Engineer: The target is a Cyanovirin-N domain-containing protein from Fusarium: MLFTTVLVTAALAMGASAEPQGDELPFNIIGSRIWSSPDCGNNENIGNLGELTTHRDELGQCFKFSDKVKSVSQTEHVKGCKLLVFQDTHCRHGEKSPKDFQCLKAPTFFNSYKTVCK

The starting nanobody, numbered sequentially: QVQLVESGGGLVQAGGSLRLSCAASGSISSIYAMGWYRQAPGKQRDFLAVINKDGIIFYADSVKGRFTISRDNAKNTAYLQMNSLKVEDTAVYYCAARPDDDDPDLYWGQGTQVTVSS

This is the structural model for those sequences.
């Protein structure tokens, strides 16, 4: 009956979880808006394609934009989390990340996005 | 470090107007954006408006058309002109500043009370 030594070690390794387990992530992770204009509407709402609110259950997943996105504006983020936007449709090339209250212009278009947290 | 002091709050009748001011001091060259949030009792703090250093303005949909944000860079001061005030606008109004760095928390003011009476 020598079968539980690994389980005790695994339970002690869960000490790493205690530090990041202080708080669960909220459901809304990134608050942003996407635009067909290069200037996030130029204070005139030009090219508004709608909100892009990303959620905890979408972390690490790549999503395609359904429209030609020329700029992204971000208004909020959870600490330790980023919105990533890409030039291709598979979250592989041309990665950029907006800061809050930045208008991030695409070099050509953004075509996919994902949300990551550390 | 940056310190923010709000002023201009008070009691106003519904349909009236108030102008809030937020003066920034300290390491002012590190400020990318200045803006306003509010918190009503028992609610989460809500974003209202921000102006960034490039002059791009962000409004929450709930206040667009009624509130106007502006900035006097010479005085390091942001203003929120609030028109057509409603009882639902009753809250503590907070100034916030977004640092110009890669992973910033916002700087917050102490808040100023706005009360709209019917």
């Amino acid at each position: 009956m020598l079968f539980t030594t690994v389980l005790v070690t695994a339970a002690l390794a869960m000490g790493a979880s205690a530090e990041p387990q202080g708080d669960e992530l909220p459901f809304n992770i990134i608050g942003s808006r996407i635009w067909s204009s290069p200037d996030c509407g130029n204070n005139e709402n030009i090219g508004n394609l709608g909100e892009l609110t990303t959620h905890r259950d979408e972390l690490g997943q790549c999503f395609k934009f359904s429209d030609k996105v020329k700029s992204v504006s971000q208004t909020e983020h959870v600490k330790g989390c980023k919105l990533l936007v890409f030039q291709d449709t598979h979250c592989r090339h041309g990665e950029k990340s907006p800061k809050d209250f930045q208008c991030l212009k695409a070099p050509t278009f953004f075509n996919s996005y994902k949300t990551v947290c550390k | 470090q940056v310190q923010l002091v709000e002023s201009g709050g008070g009691l106003v009748q519904a349909g009236g107007s108030l102008r809030l001011s937020c003066a920034a001091s300290g390491s002012i060259s590190s400020i990318y954006a200045m803006g306003w949030y509010r918190q009503a009792p028992g609610k989460q703090r809500d974003f209202l408006a921000v102006i960034n250093k490039d002059g791009i303005i962000f409004y929450a949909d709930s206040v667009k058309g009624r509130f106007t944000i502006s900035r006097d860079n010479a005085k390091n001061t942001a203003y929120l002109q609030m028109n057509s005030l409603k009882v639902e606008d009753t809250a503590v109004y907070y100034c916030a500043a977004r640092p110009d760095d890669d992973d910033p928390d916002l700087y917050w003011g102490q808040g100023t009370q706005v009360t709209v009476s019917s």

Analyst: Every structure and outcome here is computed, with no lab measurement behind it.

Engineer: What does the binder replacement F58Q, in CDR2, do to target engagement?

Analyst: Probably nothing, so the start remains the template. F58 rests on target S73 and F101. In a shifted pose, glutamine hydrogen-bonds to S73 and lies against target W35 and C40, perhaps an even trade.

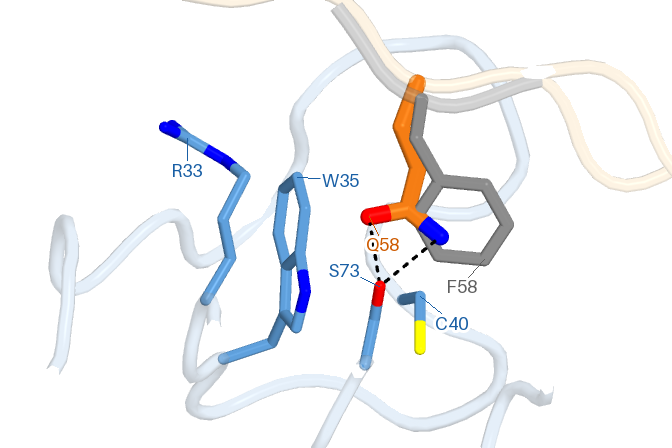
F58Q with target R33, W35, C40 and S73; close-ups show old side chains gray, new ones orange and target residues blue. In every panel, a dashed line is a polar contact in that particular model; the text goes by what most predictions agree on, which may be fewer bonds.

Engineer: Does Y32T, in CDR1, bind more tightly than the template?

Analyst: No, less tightly, by prediction. The tyrosine lies against target F101 and Q102, and the smaller threonine may not replace that surface. The variant has no reliable placement.

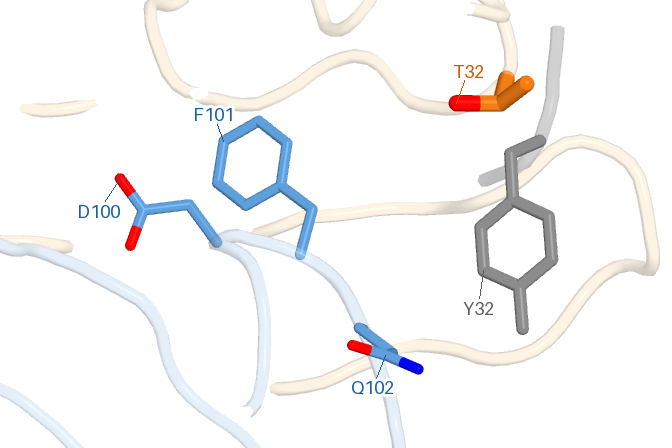
Y32T with target D100, F101 and Q102.

Engineer: Is N52R with P104E an upgrade?

Analyst: Yes, a large predicted upgrade, and the new template. In CDR2, arginine keeps asparagine's hydrogen bond to the target F101 backbone and also lays its long side chain against that residue. CDR3 position 104 only grazes target H77, before and after. The pose moves, bringing framework Y37 to target T75 and E76. The arginine looks useful, but neither replacement is isolated.

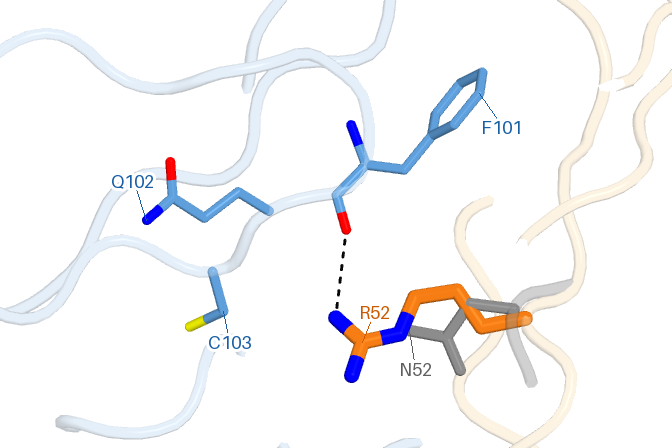
N52R with target F101, Q102 and C103.

Engineer: What is the consequence of F58Q on this template?

Analyst: Probably weaker engagement. F58 now spans target S73, T75 and F101, while glutamine offers only a hydrogen bond to S73. Binder R52 also loses its bond to F101. The ring seems to matter more in this pose.

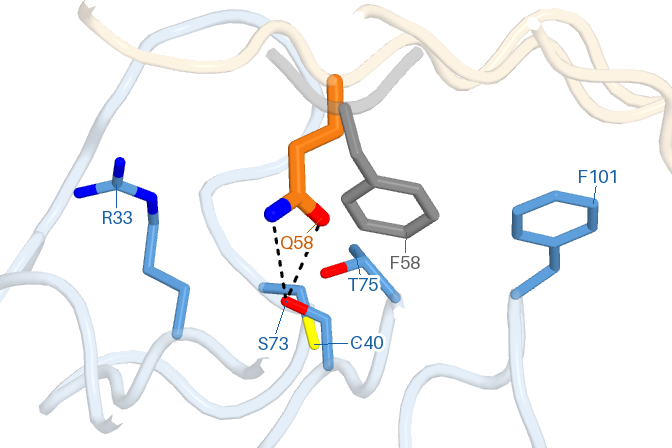
F58Q with target R33, C40, S73, T75 and F101.

Engineer: Does A33S with E104T tighten binding?

Analyst: No, predicted binding is far weaker. A33, in CDR1, sits against target F101, and E104 skims target H77. A hydroxyl may suit that nonpolar contact poorly, but with paired replacements and no dependable pose, the cause is uncertain.

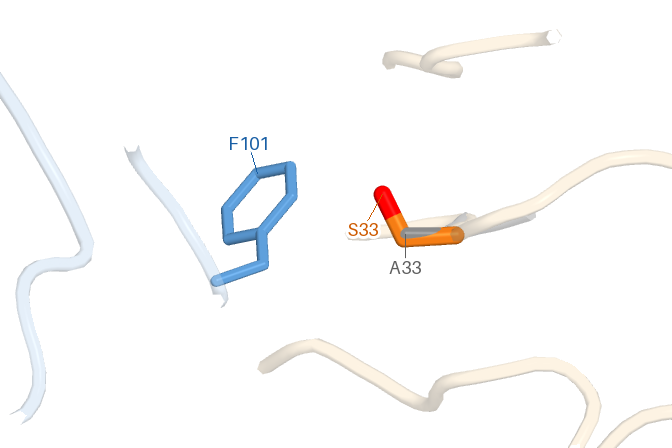
A33S with target F101.

Engineer: Is A33I an upgrade?

Analyst: No, a large predicted downgrade, with no settled pose. Isoleucine is nonpolar like alanine, but its branched bulk may not fit beside target F101.

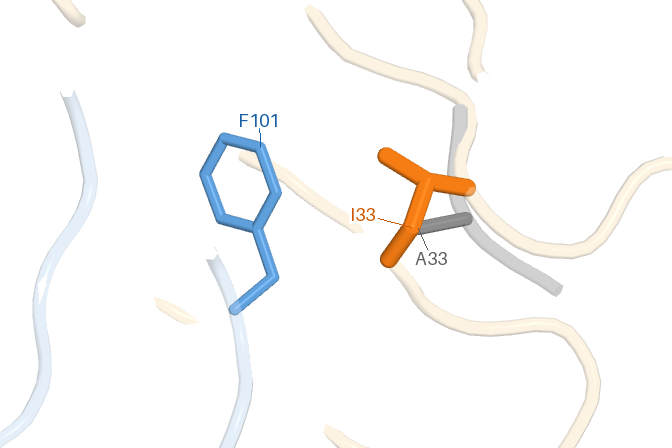
A33I with target F101.

Engineer: How do Y32I and F58T together affect engagement?

Analyst: They probably weaken it. Position 32 gives up its light touch on target F101. Threonine at 58 merely brushes target R33 and S73, and the pose shifts. Losing the broad F58 surface is a plausible cause, though the round cannot separate the two.

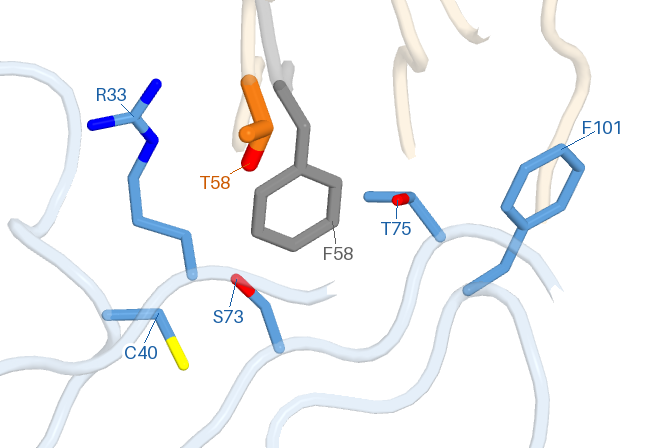
F58T with target R33, C40, S73, T75 and F101.

Engineer: Does F58D bind more tightly?

Analyst: No, it is modelled as less tight. Aspartate forms a salt bridge with target R33 but surrenders the ring's contacts with S73, T75 and F101, and binder R52 loses its hydrogen bond to F101. The charge pair apparently cannot repay that.

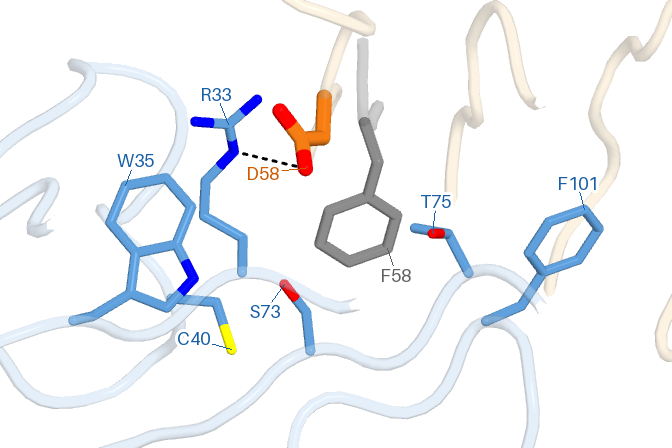
F58D with target R33, W35, C40, S73, T75 and F101.

Engineer: Is G55S with L106G an upgrade?

Analyst: No, a predicted downgrade. Serine preserves the CDR2 backbone hydrogen bond to target N43. In CDR3, glycine removes the leucine that leans on target F101, which makes it the likelier cause.

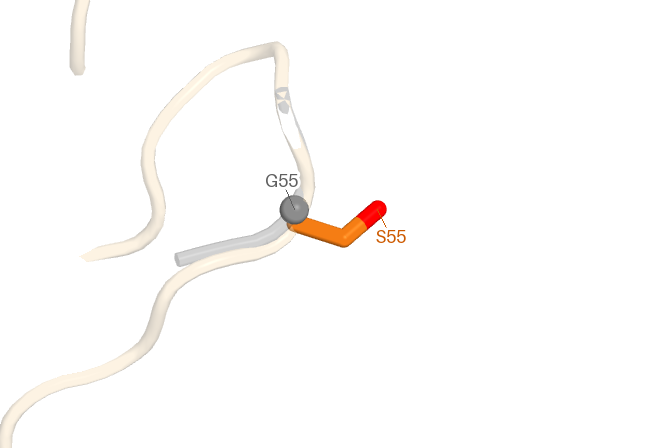
G55S, with no target residue close enough to draw.

Engineer: What follows from Y59H, in CDR2?

Analyst: Probably no change in engagement, and the template stays. Either ring only grazes target R33. Binder K64 loses a hydrogen bond to target N45 at no evident cost.

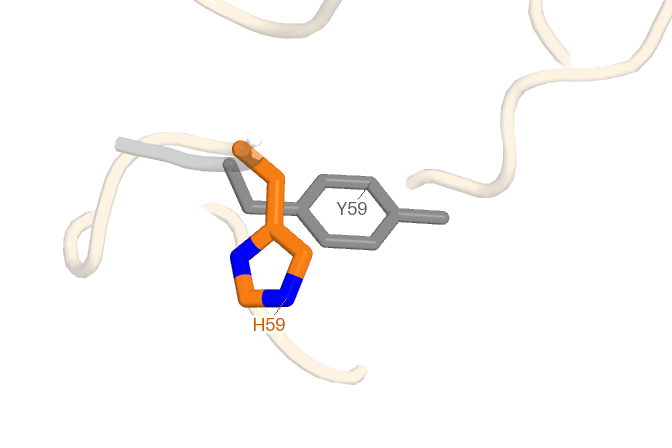
Y59H, with no target residue close enough to draw.

Engineer: Does Y32D with D101H bind more tightly?

Analyst: No, less tightly in the prediction. Binder Y32 loses its faint contact with target F101, and binder D101, in CDR3, its faint contact with target K99. Removing an acid near that lysine might hurt, but such marginal contacts explain little.

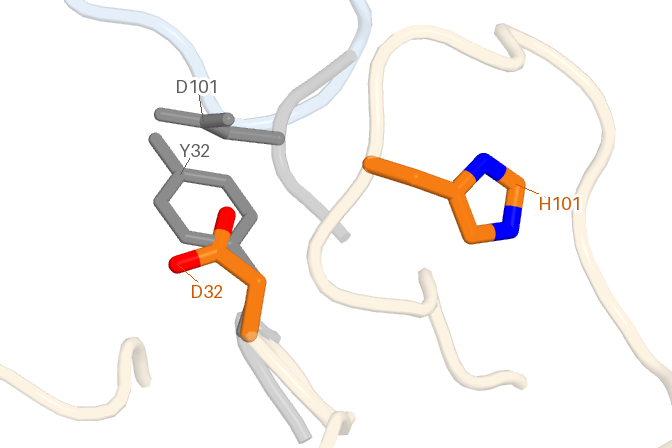
D101H and Y32D, with no target residue close enough to draw.

Engineer: Is R98K, in CDR3, an upgrade?

Analyst: Yes, a predicted upgrade, and it becomes the template. Like arginine, lysine hydrogen-bonds to the target D100 backbone and rests on F101. Binder F58 trades target T75 for C40. The slimmer side chain may fit better, though the contacts give no clear reason.

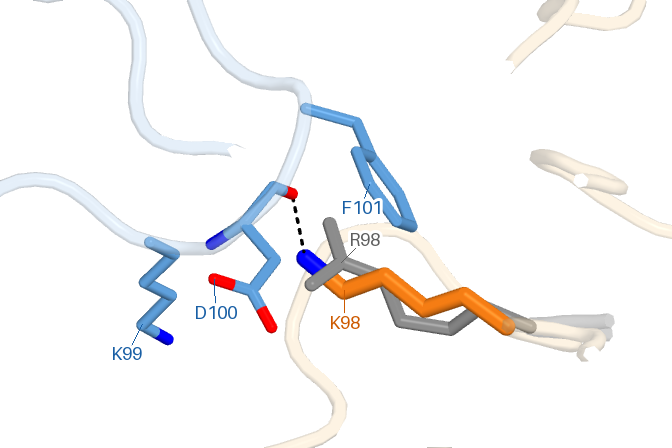
R98K with target K99, D100 and F101.

Engineer: What do I56N and E104T do to engagement?

Analyst: They probably weaken it greatly, leaving no trustworthy pose. In the template, CDR2's I56 brushes target N42 and N43, and E104 brushes target H77 and K99. Both pairs containing E104T fare badly, so the acid may matter, but it is never replaced alone.

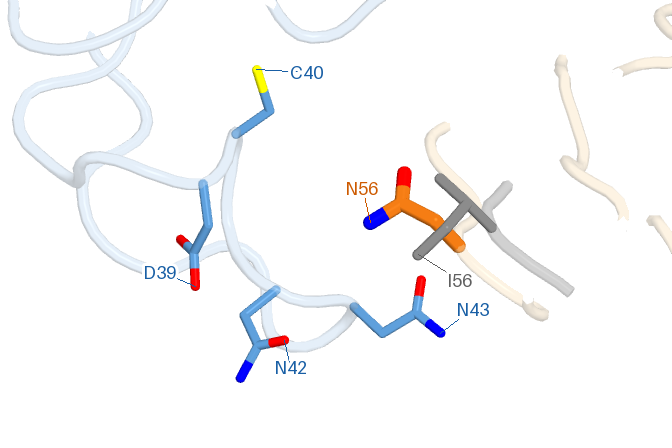
I56N with target D39, C40, N42 and N43.

Engineer: Does S30N with R52N bind more tightly?

Analyst: No, far less tightly, as computed. CDR1 position 30 makes no lasting contact either way. Asparagine at 52 keeps the bond to the target F101 backbone but loses arginine's packing, and binder F58 leaves target C40 and F101 as the pose moves. That points toward the arginine.

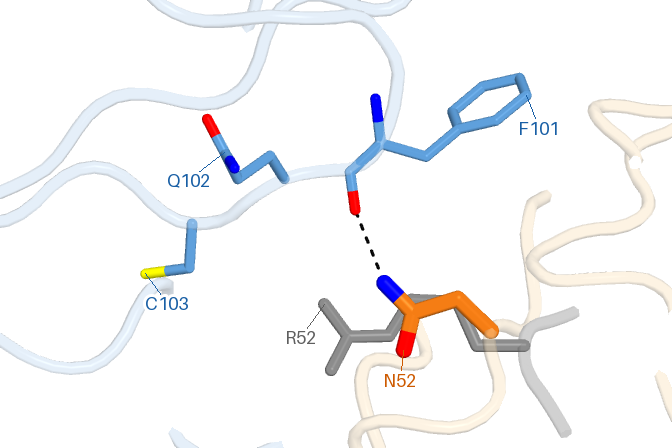
R52N with target F101, Q102 and C103.

Engineer: Is R52N with D105G an upgrade?

Analyst: No, a large predicted downgrade, without a credible pose. It removes the arginine that holds target F101 and a CDR3 aspartate that only skims target K79. This again implicates position 52, though glycine could also loosen the loop.

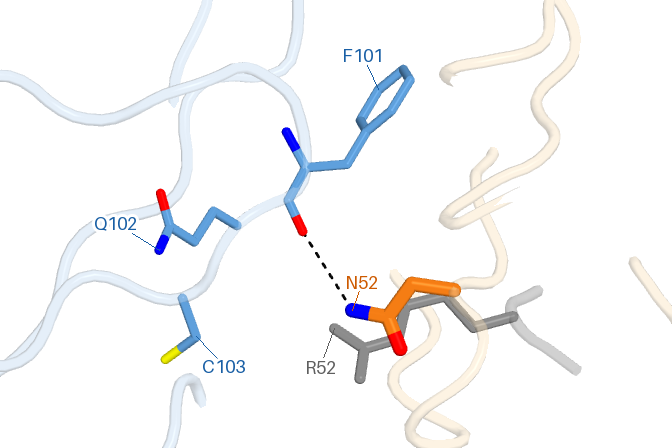
R52N with target F101, Q102 and C103.

Engineer: How does Y32F affect engagement?

Analyst: It probably makes no difference, so the template holds. Phenylalanine still grazes target F101, though no longer Q102. The hydroxyl seems dispensable, while every variant lacking a ring here fares worse.

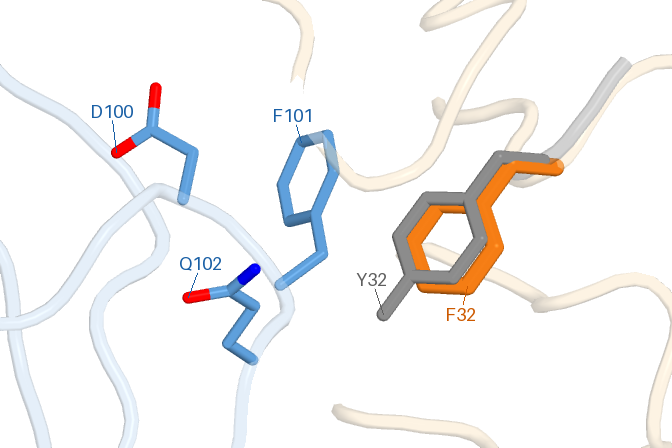
Y32F with target D100, F101 and Q102.

Engineer: Does Y59R with E104D bind more tightly?

Analyst: No, weaker binding is expected. Position 59 still brushes target R33, now with a like charge, and the shorter acid at 104 keeps its touch on target H77 but not K99. The pose shifts, and either replacement could be responsible.

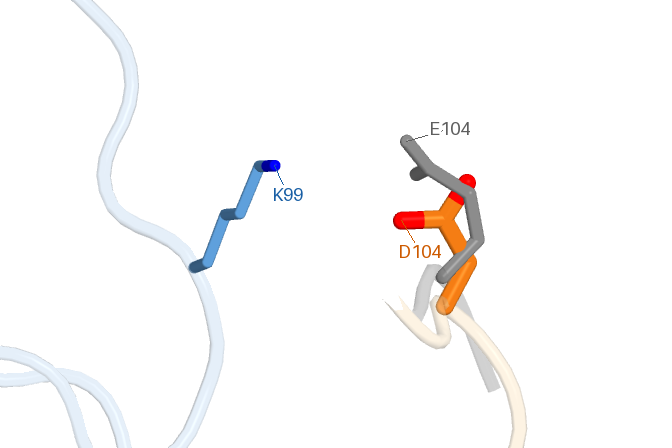
E104D with target K99.

Engineer: Is V50Y with D101E an upgrade?

Analyst: No, a large predicted downgrade. In CDR2, valine contacts target F101, and tyrosine reaches T75 as well. But the pose shifts, binder R52 loses its bond to F101, and F58 loses its contact there. Binder position 101 also drops its backbone bond to target Q102. Crowding by tyrosine is plausible but not isolated.

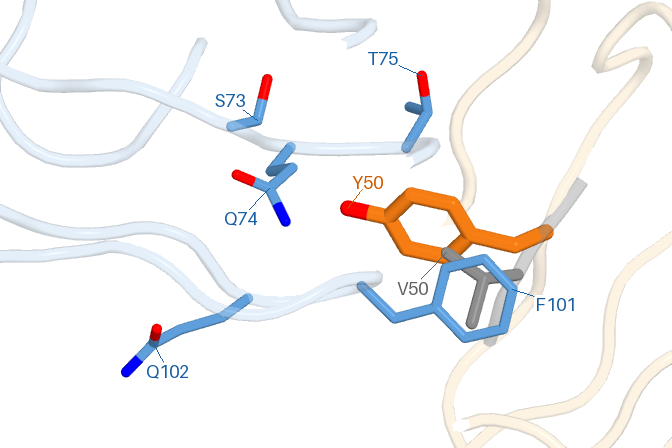
V50Y with target S73, Q74, T75, F101 and Q102.

Engineer: Which design is best overall?

Analyst: The one carrying N52R, P104E and R98K, predicted to be far better than the start: QVQLVESGGGLVQAGGSLRLSCAASGSISSIYAMGWYRQAPGKQRDFLAVIRKDGIIFYADSVKGRFTISRDNAKNTAYLQMNSLKVEDTAVYYCAAKPDDDDEDLYWGQGTQVTVSS

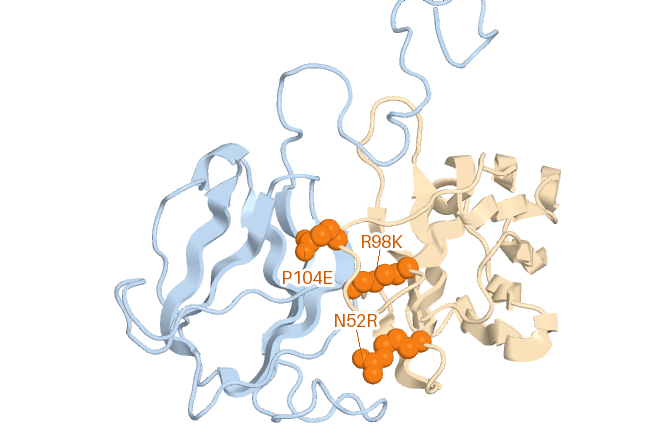
The final complex, target pale blue and binder pale orange, with side chains that differ from the start as orange spheres.

Engineer: What does this target want from a binder?

Analyst: The predictions favor enclosing target F101 with binder A33, V50, R52, F58, K98 and L106. That suggests alanine at 33, a compact nonpolar residue at 50, an aromatic ring at 58 and leucine at 106. Arginine at 52 and lysine at 98 both pack there while hydrogen-bonding to the target backbone.

Around that center, the binder backbone at G55 and I57 bonds to target N43. Framework Y37 and F47 meet target T75 and E76, Q44 meets P26 and N28, and D61 pairs with R33. A ring at 32 is favored, as is glutamate at 104, more tentatively.

The predictions discourage bulk at 33, trading the ring at 58 for a polar contact and, from paired replacements only, shortening 52 or 106 or enlarging 50.